# Editing a nanobody against an Alteromonadaceae coiled coil protein

The target is a coiled coil domain-containing protein from Alteromonadaceae, or possibly one domain of it.

Target sequence: MNFETQQLHETIEDLKRHRDEINVQMHLARAEMRDEWDGLEKKWDSLQSKFSAFKKDASQSSKEVRAALSLLAGELGQAYKRFKTRLKS

Starting nanobody, numbered sequentially along the chain: QVQLVESGGGLVQPGGSLRLSCAASGFTFSDYSMNWYRQVPGQGLEWVTSISSEGYTQYADSVKGRFTVSRDNPKSTVSLQMNSLKPEDTGVYYCMALNFEDLADRHWGQGTQVTVSS

In silico complex, binder last:
């Protein structure tokens, strides 16, 4: 696994840690926050599925797929940050 | 017909600026991430920057602070503002549209030449 793919892997593990922290506190969420969380969980599931497939794929398109996964992971990380802030307010 | 057409390339001196544009047609632009790649002579294709359908951006380390990507979904365009250009930025710049829900669903433009030389 090259350096850039290892960085992506570490980013996704960090996302999982944030996701686990939010799940522990979801019993405090208001109803509209639960619907939003369901949407974020779908994005998480898609990211995990595609990253798992990416790790198995040796094709020429791996650079483009890695960039796409990195973009989605970054976007989801920002959404988690905002969601955690709302849970505390 | 799906089309991506890049424009705005040219010859510029080191330290100068260029603004690239990519006009999209034939698909629902707001469903795609937009990406800029460059082909430097004698090297492989290099990722430069991406912007998600919702506007989240990422940049390669070599261009952070100098390049800014933006998109205009109503006009189906993505732009790349390139400042403080260096000879190392010389290459053919391609835009690429990618549907994350189907990673085989991607479209490339024909490219625009950027030359940074005194």
């Amino acid at each position: 696994m090259n350096f850039e793919t290892q960085q992506l892997h570490e980013t996704i593990e960090d996302l999982k840690r944030h996701r686990d922290e939010i799940n522990v506190q979801m019993h405090l969420a208001r109803a509209e926050m639960r619907d939003e969380w369901d949407g974020l969980e779908k994005k998480w599931d898609s990211l995990q599925s595609k990253f798992s497939a990416f790790k198995k794929d040796a094709s020429q398109s791996s650079k483009e797929v890695r960039a796409a996964l990195s973009l989605l992971a970054g976007e989801l990380g920002q959404a988690y940050k905002r969601f955690k802030t709302r849970l505390k307010s | 017909q799906v089309q991506l057409v890049e424009s705005g390339g040219g010859l510029v001196q080191p330290g100068g600026s260029l603004r690239l544009s990519c006009a999209a047609s034939g698909f629902t632009f707001s469903d795609y991430s937009m990406n800029w790649y460059r082909q430097v002579p004698g090297q492989g294709l290099e990722w430069v920057t991406s912007i998600s359908s919702e506007g989240y951006t990422q940049y390669a380390d070599s261009v952070k602070g100098r390049f800014t990507v933006s998109r205009d979904n109503p006009k189906s365009t993505v732009s790349l503002q390139m400042n403080s250009l260096k000879p190392e930025d010389t290459g053919v710049y391609y835009c690429m549209a990618l549907n994350f829900e189907d990673l085989a669903d991607r479209h490339w433009g024909q490219g625009t030449q950027v030359t940074v030389s005194s």

Every structure and binding verdict here comes from a computed prediction, and none is measured.

## 1. Phenylalanine 100 to tyrosine

The starting design is the first incumbent, the design to beat. Its Phe100, in CDR3, rests against target Lys50, Ala68, Leu69 and Leu72. Would tyrosine here hurt the predicted grip?

Result: Yes, predicted binding weakens sharply, and the edit is dropped. The candidate has no reliable binding pose. Tyrosine adds only a hydroxyl, which may be hard to accommodate where the ring sits.

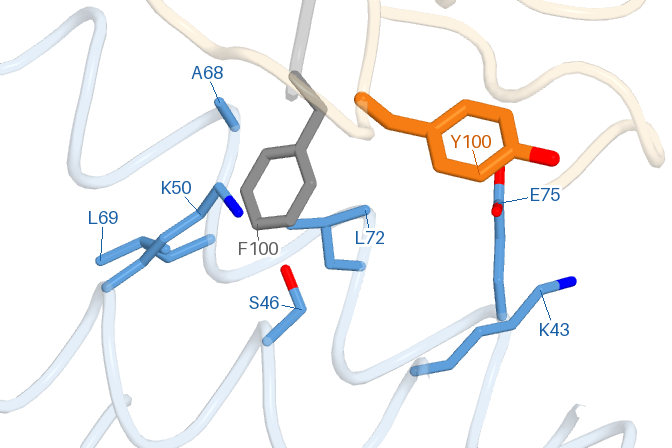
Phenylalanine 100 (gray) to tyrosine (orange), with target residues in blue, including Lys50, Ala68, Leu69 and Leu72. Dashes in these pictures mark polar contacts in a single prediction; the description keeps to bonds found in a majority of the models.

## 2. Phenylalanine 100 to proline

The same binder ring lies between target Lys50 and the nonpolar Ala68, Leu69 and Leu72. Is proline bad news for predicted binding?

Result: Yes, predicted binding suffers badly, and Phe100 stays. No dependable pose emerges. Proline restricts the backbone and may distort CDR3.

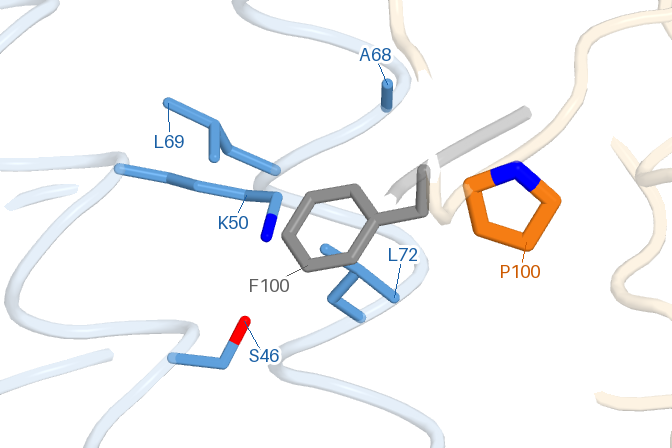
Phenylalanine 100 to proline, near target Lys50, Ala68, Leu69 and Leu72.

## 3. Leucine 103 to lysine

Binder Leu103, also in CDR3, nestles against target Lys50 and Val65. Is a lysine candidate predicted to hold on more tightly?

Result: Seemingly not; its modelled grip loosens greatly, and the incumbent stands. Its placement is uncertain. A positive charge probably suits neither the nonpolar Val65 nor the like-charged Lys50.

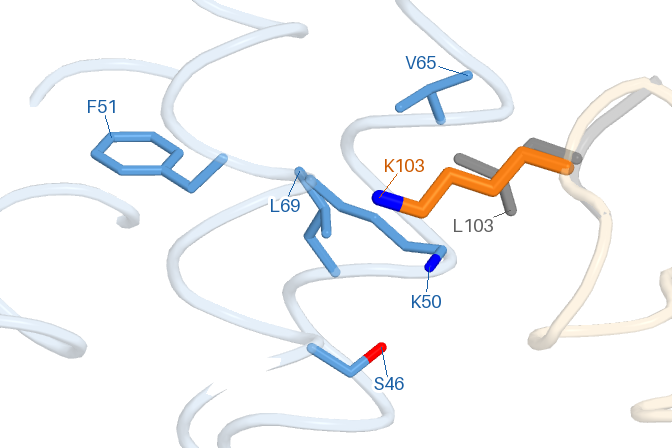
Leucine 103 to lysine, laid onto the incumbent's pose near target Lys50, Val65 and Leu69.

## 4. Serine 52 to arginine

In CDR2, binder Ser52 touches target Leu71 and hydrogen-bonds to Glu75. Which tag fits the prediction for arginine: better, worse or tie?

Result: Worse, by a wide margin, so Ser52 stays. No convincing complex is found. Arginine could in principle pair with Glu75, but is probably too long for a spot this close to the helix.

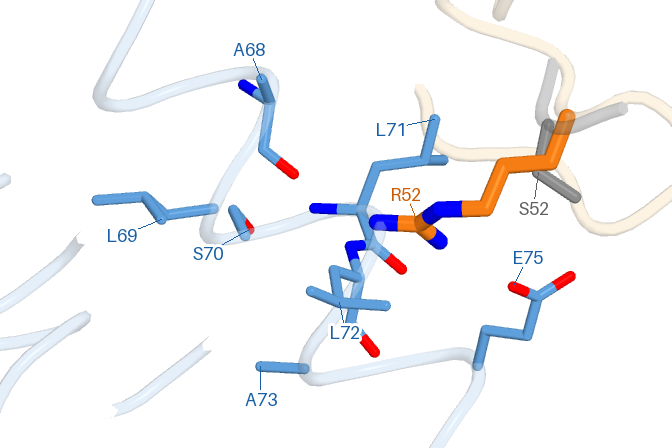
Serine 52 to arginine, laid onto the incumbent's pose near target Leu71, Leu72 and Glu75.

## 5. Leucine 98 to asparagine

Binder Leu98, in CDR3, covers target Ala68. Would asparagine hurt the predicted grip?

Result: Yes, it is expected to weaken binding greatly, and is discarded. The candidate cannot be placed with confidence. Alanine's methyl group offers an amide no hydrogen-bond partner, so a nonpolar neighbor likely suits it better.

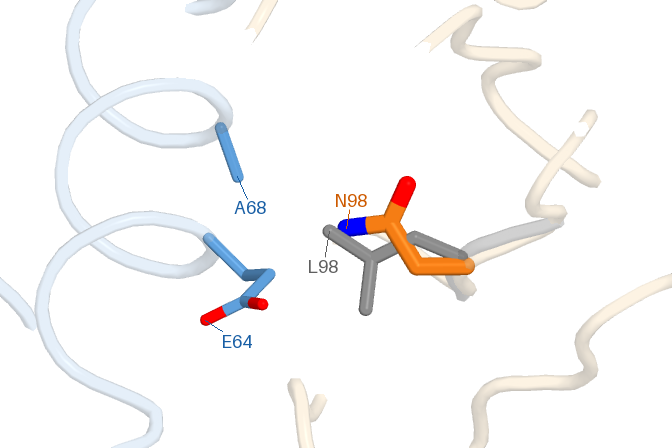
Leucine 98 to asparagine, laid onto the incumbent's pose near target Glu64 and Ala68.

## 6. Glutamine 58 to phenylalanine

Binder Gln58, in CDR2, lies against target Ser70 and Leu71, hydrogen-bonding to the backbone of both and to the Ser70 side chain. Is phenylalanine bad news for predicted binding?

Result: Yes, modelled binding suffers severely, and Gln58 stays. There is no trustworthy pose. Phenylalanine cannot make those hydrogen bonds, which may hold CDR2 in register with the helix.

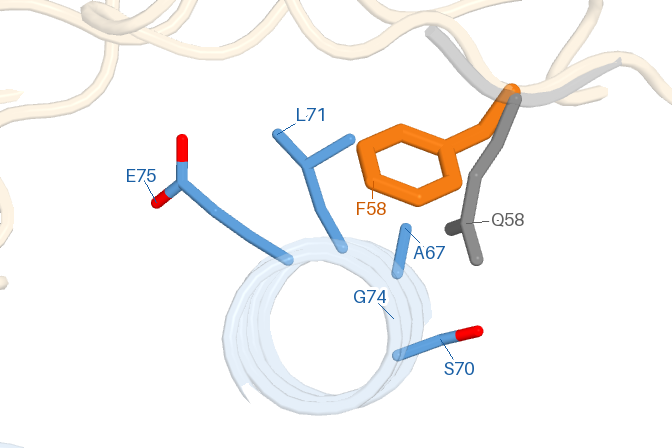
Glutamine 58 to phenylalanine, laid onto the incumbent's pose near target Ser70 and Leu71.

## 7. Tyrosine 56 to histidine

Binder Tyr56, in CDR2, spreads across target Leu71, Gly74, Glu75 and Gln78. Is a histidine candidate predicted to hold on more tightly?

Result: Seemingly not; its predicted grip is far looser, and the edit is dropped. The pose becomes uncertain. Glycine leaves an open patch on a helix, and histidine's smaller, more polar ring probably covers it less well.

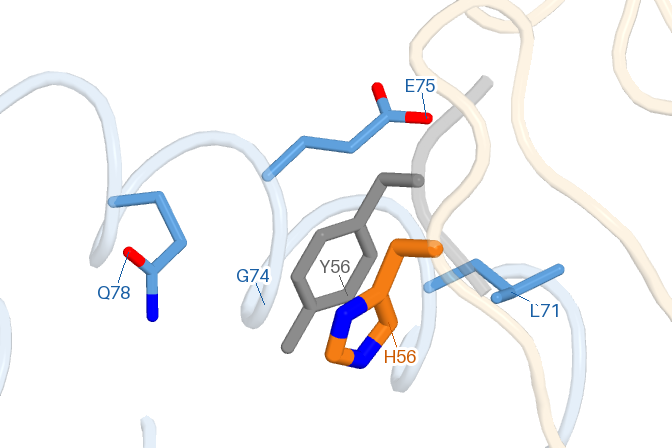
Tyrosine 56 to histidine, near target Leu71, Gly74, Glu75 and Gln78.

## 8. Tyrosine 56 to arginine

The incumbent's Tyr56 touches acidic Glu75 on the target, along with Leu71, Gly74 and Gln78. Which tag fits the prediction for arginine: better, worse or tie?

Result: Much worse, so the incumbent stands. No reliable pose is found. Any attraction to Glu75 apparently fails to make up for losing a broad, rigid ring.

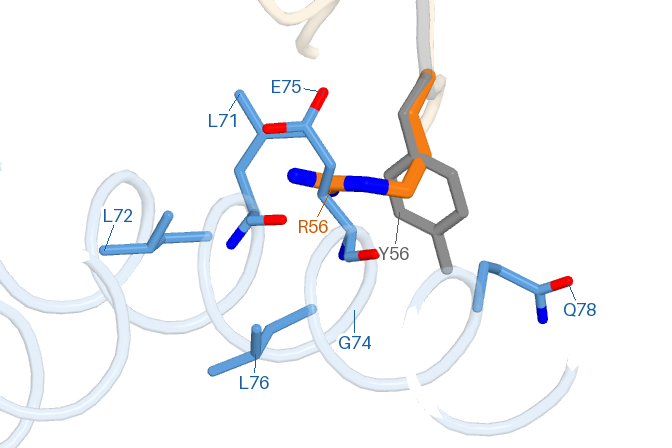
Tyrosine 56 to arginine, laid onto the incumbent's pose near target Leu71, Gly74, Glu75 and Gln78.

## 9. Arginine 106 to lysine

Binder Arg106, in CDR3, only grazes target Glu64 and Val65. Would lysine hurt the predicted grip?

Result: No, predicted binding improves greatly, and this candidate becomes the incumbent. Lys106 keeps the positive charge and brushes target Ser62 and Glu64. Elsewhere, binder Gln58 stops packing against Ser70 but keeps its hydrogen bonds. These small shifts do not explain so large a gain.

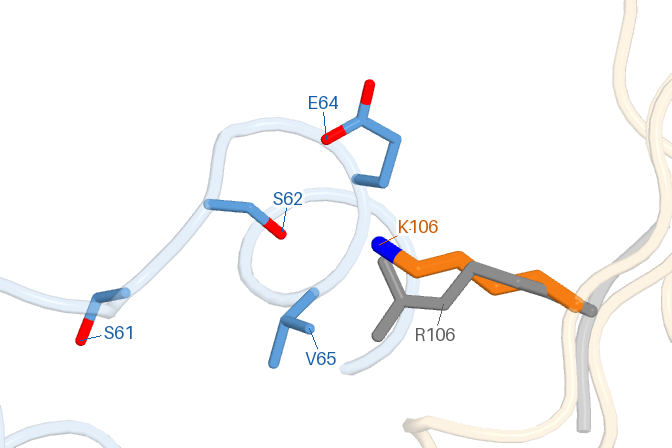
Arginine 106 to lysine, near target Ser62, Glu64 and Val65.

## 10. Phenylalanine 100 to asparagine

In the incumbent, now carrying Lys106, Phe100 rests on target Ala68 and Leu72. Is asparagine bad news for predicted binding?

Result: Yes, predicted binding suffers heavily, and the edit is discarded. The candidate has no dependable placement. Asparagine may be too short to reach Leu72, though without a pose that is a guess.

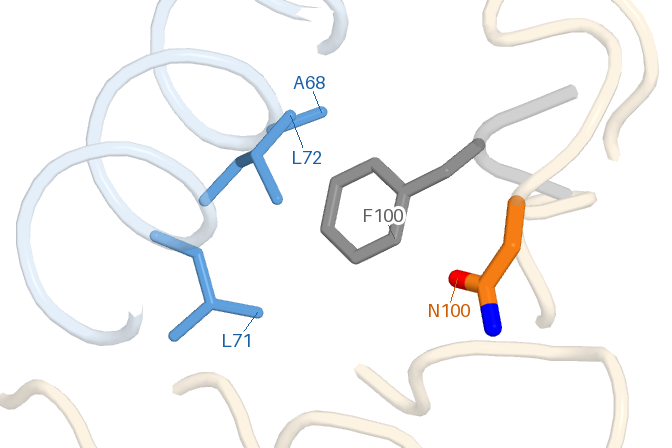
Phenylalanine 100 to asparagine, laid onto the incumbent's pose near target Ala68, Leu71 and Leu72.

## 11. Serine 52 to aspartate

Binder Ser52 still sits against target Leu71 and hydrogen-bonds to Glu75. Is an aspartate candidate predicted to hold on more tightly?

Result: Seemingly not; its computed grip loosens sharply, and Ser52 stays. No credible pose emerges. Aspartate is fairly small, but it replaces a hydrogen-bond donor with a negative charge that likely repels Glu75.

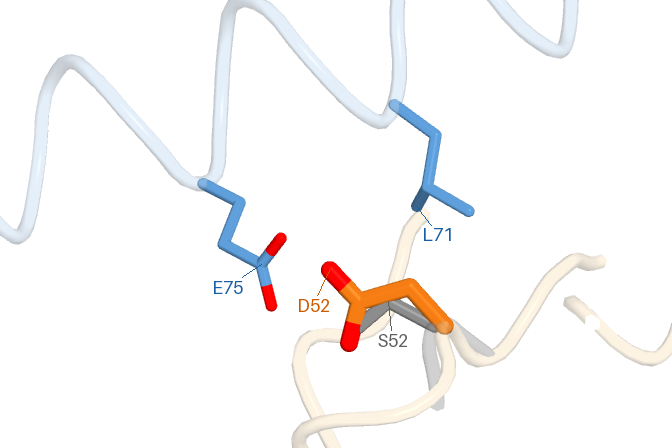
Serine 52 to aspartate, laid onto the incumbent's pose near target Leu71 and Glu75.

## 12. Serine 52 to proline

The hydroxyl of binder Ser52 links CDR2 to target Glu75, beside Leu71. Which tag fits the prediction for proline: better, worse or tie?

Result: Far worse, leaving the incumbent in place. The complex is unresolved. Proline lacks the hydroxyl and may also bend the loop. Together, the edits here suggest a need for a small hydrogen-bond donor.

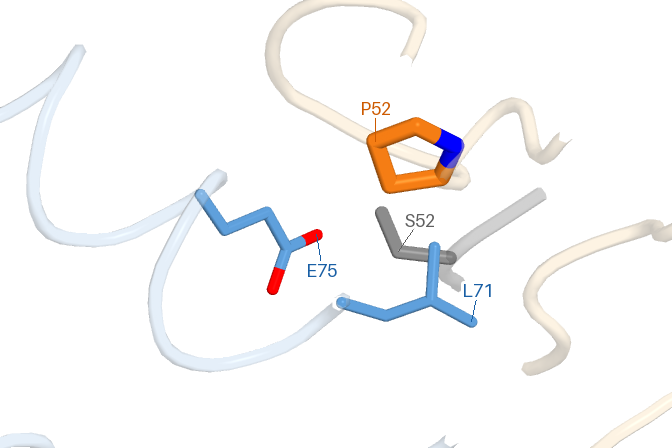
Serine 52 to proline, near target Leu71 and Glu75.

## 13. Tyrosine 56 to asparagine

Binder Tyr56 still spans target Leu71, Gly74, Glu75 and Gln78. Would asparagine hurt the predicted grip?

Result: Yes, predicted binding falls steeply, and Tyr56 stays. The candidate finds no convincing pose. A short amide can form hydrogen bonds, but probably leaves much of this stretch of helix uncovered.

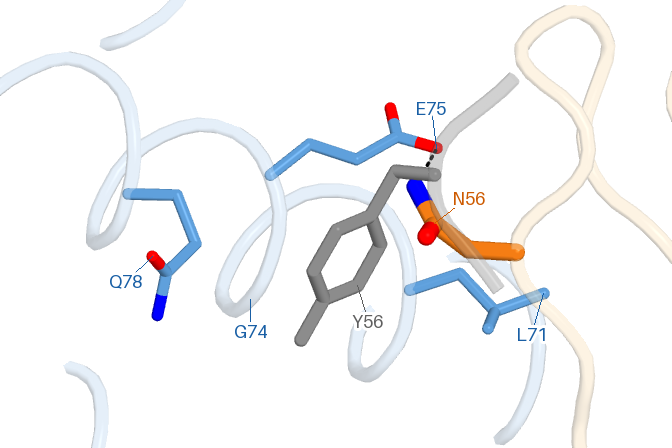
Tyrosine 56 to asparagine, near target Leu71, Gly74, Glu75 and Gln78.

## 14. Leucine 103 to methionine

Binder Leu103 leans on target Lys50 and Val65. Is methionine bad news for predicted binding?

Result: No, it is neutral news: predicted binding is about the same, so the incumbent keeps Leu103. Met103 retains the Lys50 contact and trades Val65 for Ala68. Given the outcome with lysine, this position seems to need nonpolar character more than an exact shape.

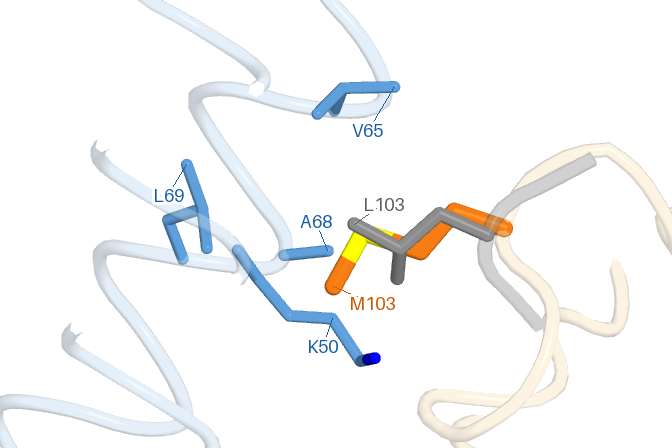
Leucine 103 to methionine, near target Lys50, Val65, Ala68 and Leu69.

## 15. Glutamine 58 to phenylalanine, alongside Lys106

In the current incumbent, Gln58 packs against target Leu71 and hydrogen-bonds to Ser70 and the backbone of both residues. Is phenylalanine predicted to give a tighter hold in this setting?

Result: Seemingly not; the modelled grip is again far looser, and Gln58 stays. No reliable pose appears. The repeated loss supports the idea that these hydrogen bonds matter, although the ring's bulk could also contribute.

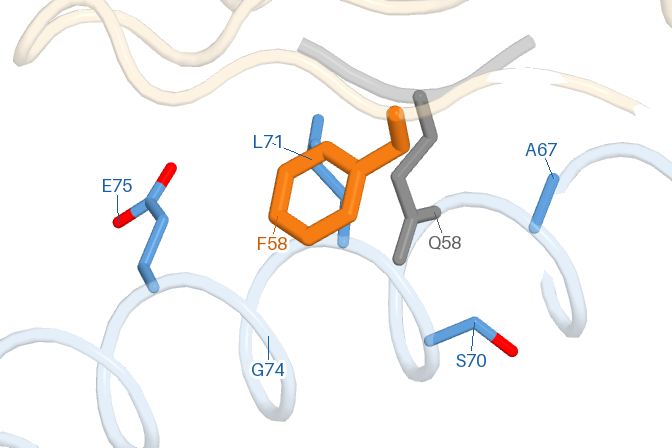
Glutamine 58 to phenylalanine, near target Ala67, Ser70 and Leu71.

## 16. Glutamate 101 to tyrosine

Binder Glu101, in CDR3, makes only glancing contact with target Lys50. Which tag fits the prediction for tyrosine: better, worse or tie?

Result: Worse, and greatly so; Glu101 stays. Tyr101 skims Lys50 just as lightly, so the contacts do not account for the drop. Lost long-range attraction to the lysine is one possibility.

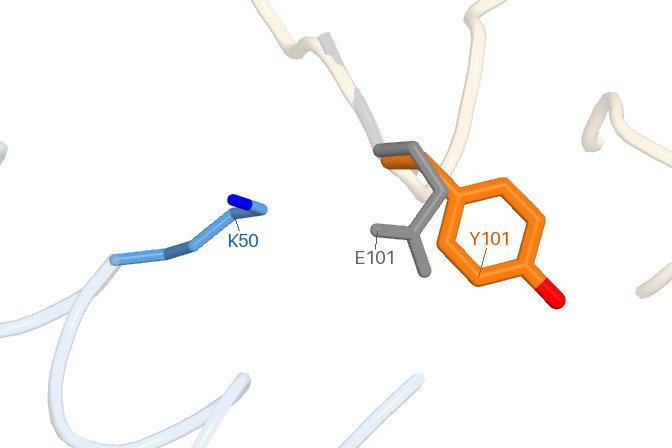
Glutamate 101 to tyrosine, near target Lys50.

## 17. Serine 50 to tyrosine

The binder's Ser50, in CDR2, tucks against target Leu71. Would tyrosine hurt the predicted grip?

Result: Yes, binding is expected to weaken sharply, and the edit is dropped. The candidate cannot be positioned reliably. Binder Ser52, Tyr56 and Gln58 already surround Leu71, so a large ring probably crowds it.

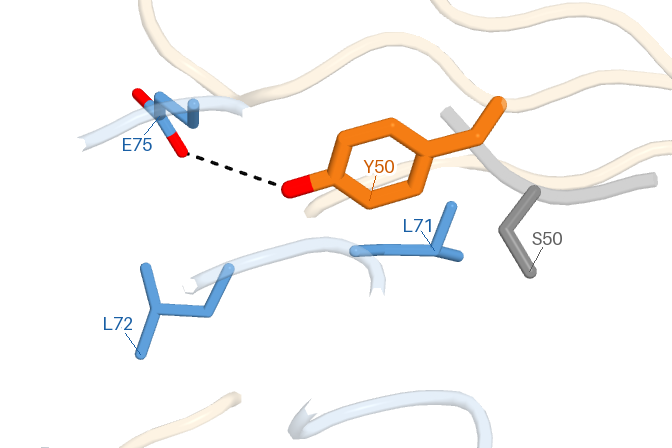
Serine 50 to tyrosine, near target Leu71, Leu72 and Glu75.

## 18. Phenylalanine 100 to glutamate

The incumbent's Phe100 lies on target Ala68 and Leu72. Is glutamate bad news for predicted binding?

Result: No, good news: predicted binding rises, and this candidate, with Glu100 and Lys106, becomes the incumbent. Glu100 keeps the Leu72 contact, while binder Leu103 gains contacts with Ala68 and Leu69.

Glutamate, longer than asparagine and more flexible than tyrosine or proline, may reach Leu72 while leaving Leu103 room to settle. The explanation is tentative, since the edit also puts a like charge near target Glu75.

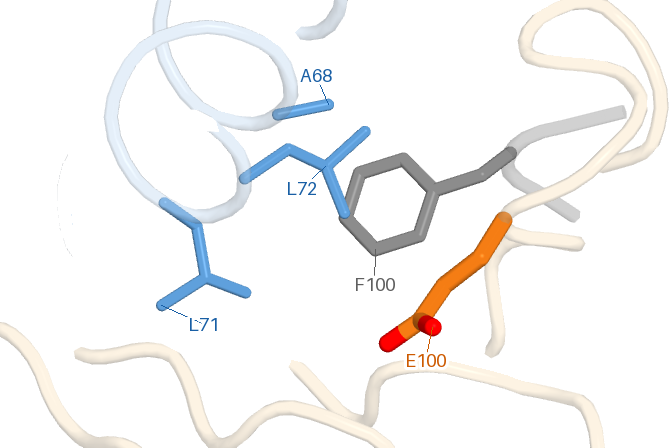
Phenylalanine 100 to glutamate, near target Ala68, Leu71 and Leu72.

## 19. Tyrosine 56 to proline

With Glu100 in place, binder Tyr56 still covers target Leu71, Gly74, Glu75 and Gln78. Is a proline candidate predicted to hold on more tightly?

Result: Seemingly not; its predicted grip loosens greatly, and the incumbent stands. No dependable pose is found. Like the other replacements here, proline lacks tyrosine's broad aromatic face, and it may also strain CDR2.

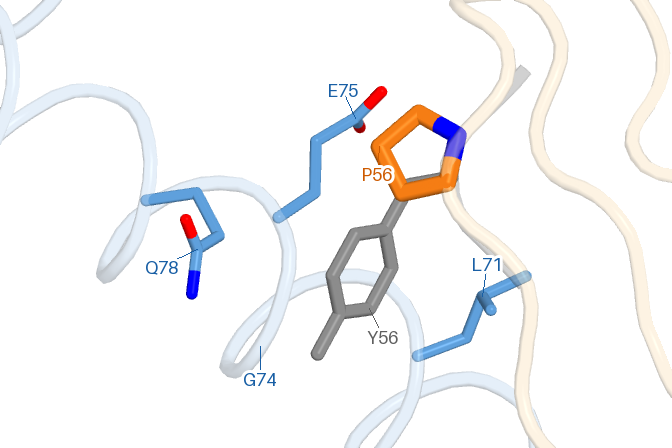
Tyrosine 56 to proline, laid onto the incumbent's pose near target Leu71, Gly74, Glu75 and Gln78.

## What this target wants from a binder

The best design is candidate 18, which carries arginine 106 to lysine and phenylalanine 100 to glutamate. It is predicted to bind far better than the start, with moderate confidence in the modelled interface.

Final sequence: QVQLVESGGGLVQPGGSLRLSCAASGFTFSDYSMNWYRQVPGQGLEWVTSISSEGYTQYADSVKGRFTVSRDNPKSTVSLQMNSLKPEDTGVYYCMALNEEDLADKHWGQGTQVTVSS

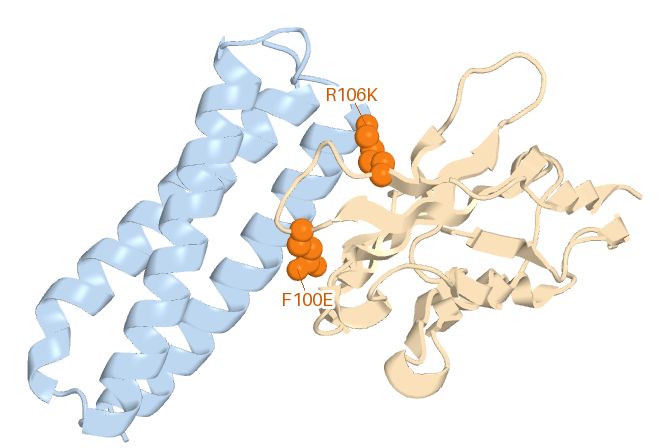
The final complex, with the target pale blue, the binder pale orange and the side chains that differ from the start as orange spheres.

The predictions favor a binder that follows the target helix from Glu64 to Gln78. Around target Leu71, they favor a small residue at binder position 50, a small hydrogen-bond donor at 52 for Glu75, a broad aromatic ring at 56 over Gly74, and a glutamine at 58 bonding to Ser70 and the helix backbone.

In CDR3, they favor nonpolar side chains at 98 and 103, covering target Val65, Ala68 and Leu69; leucine and methionine do about equally well at 103. They also prefer glutamate at 100, glutamate over tyrosine at 101 and lysine over arginine at 106, for reasons that are less clear.

Binder Tyr37, Met96 and Trp108 pack against target Glu64, Trp47 meets Ala67, and Glu54 forms a salt bridge with Lys43 despite lying near Glu75. None is edited, so their importance is untested.

The predictions disfavor bulk at binder positions 50 and 52, aspartate at 52, asparagine at 98, lysine at 103, phenylalanine at 58 and every tested replacement of Tyr56. Proline fares badly wherever it is tried, as do tyrosine and asparagine at 100.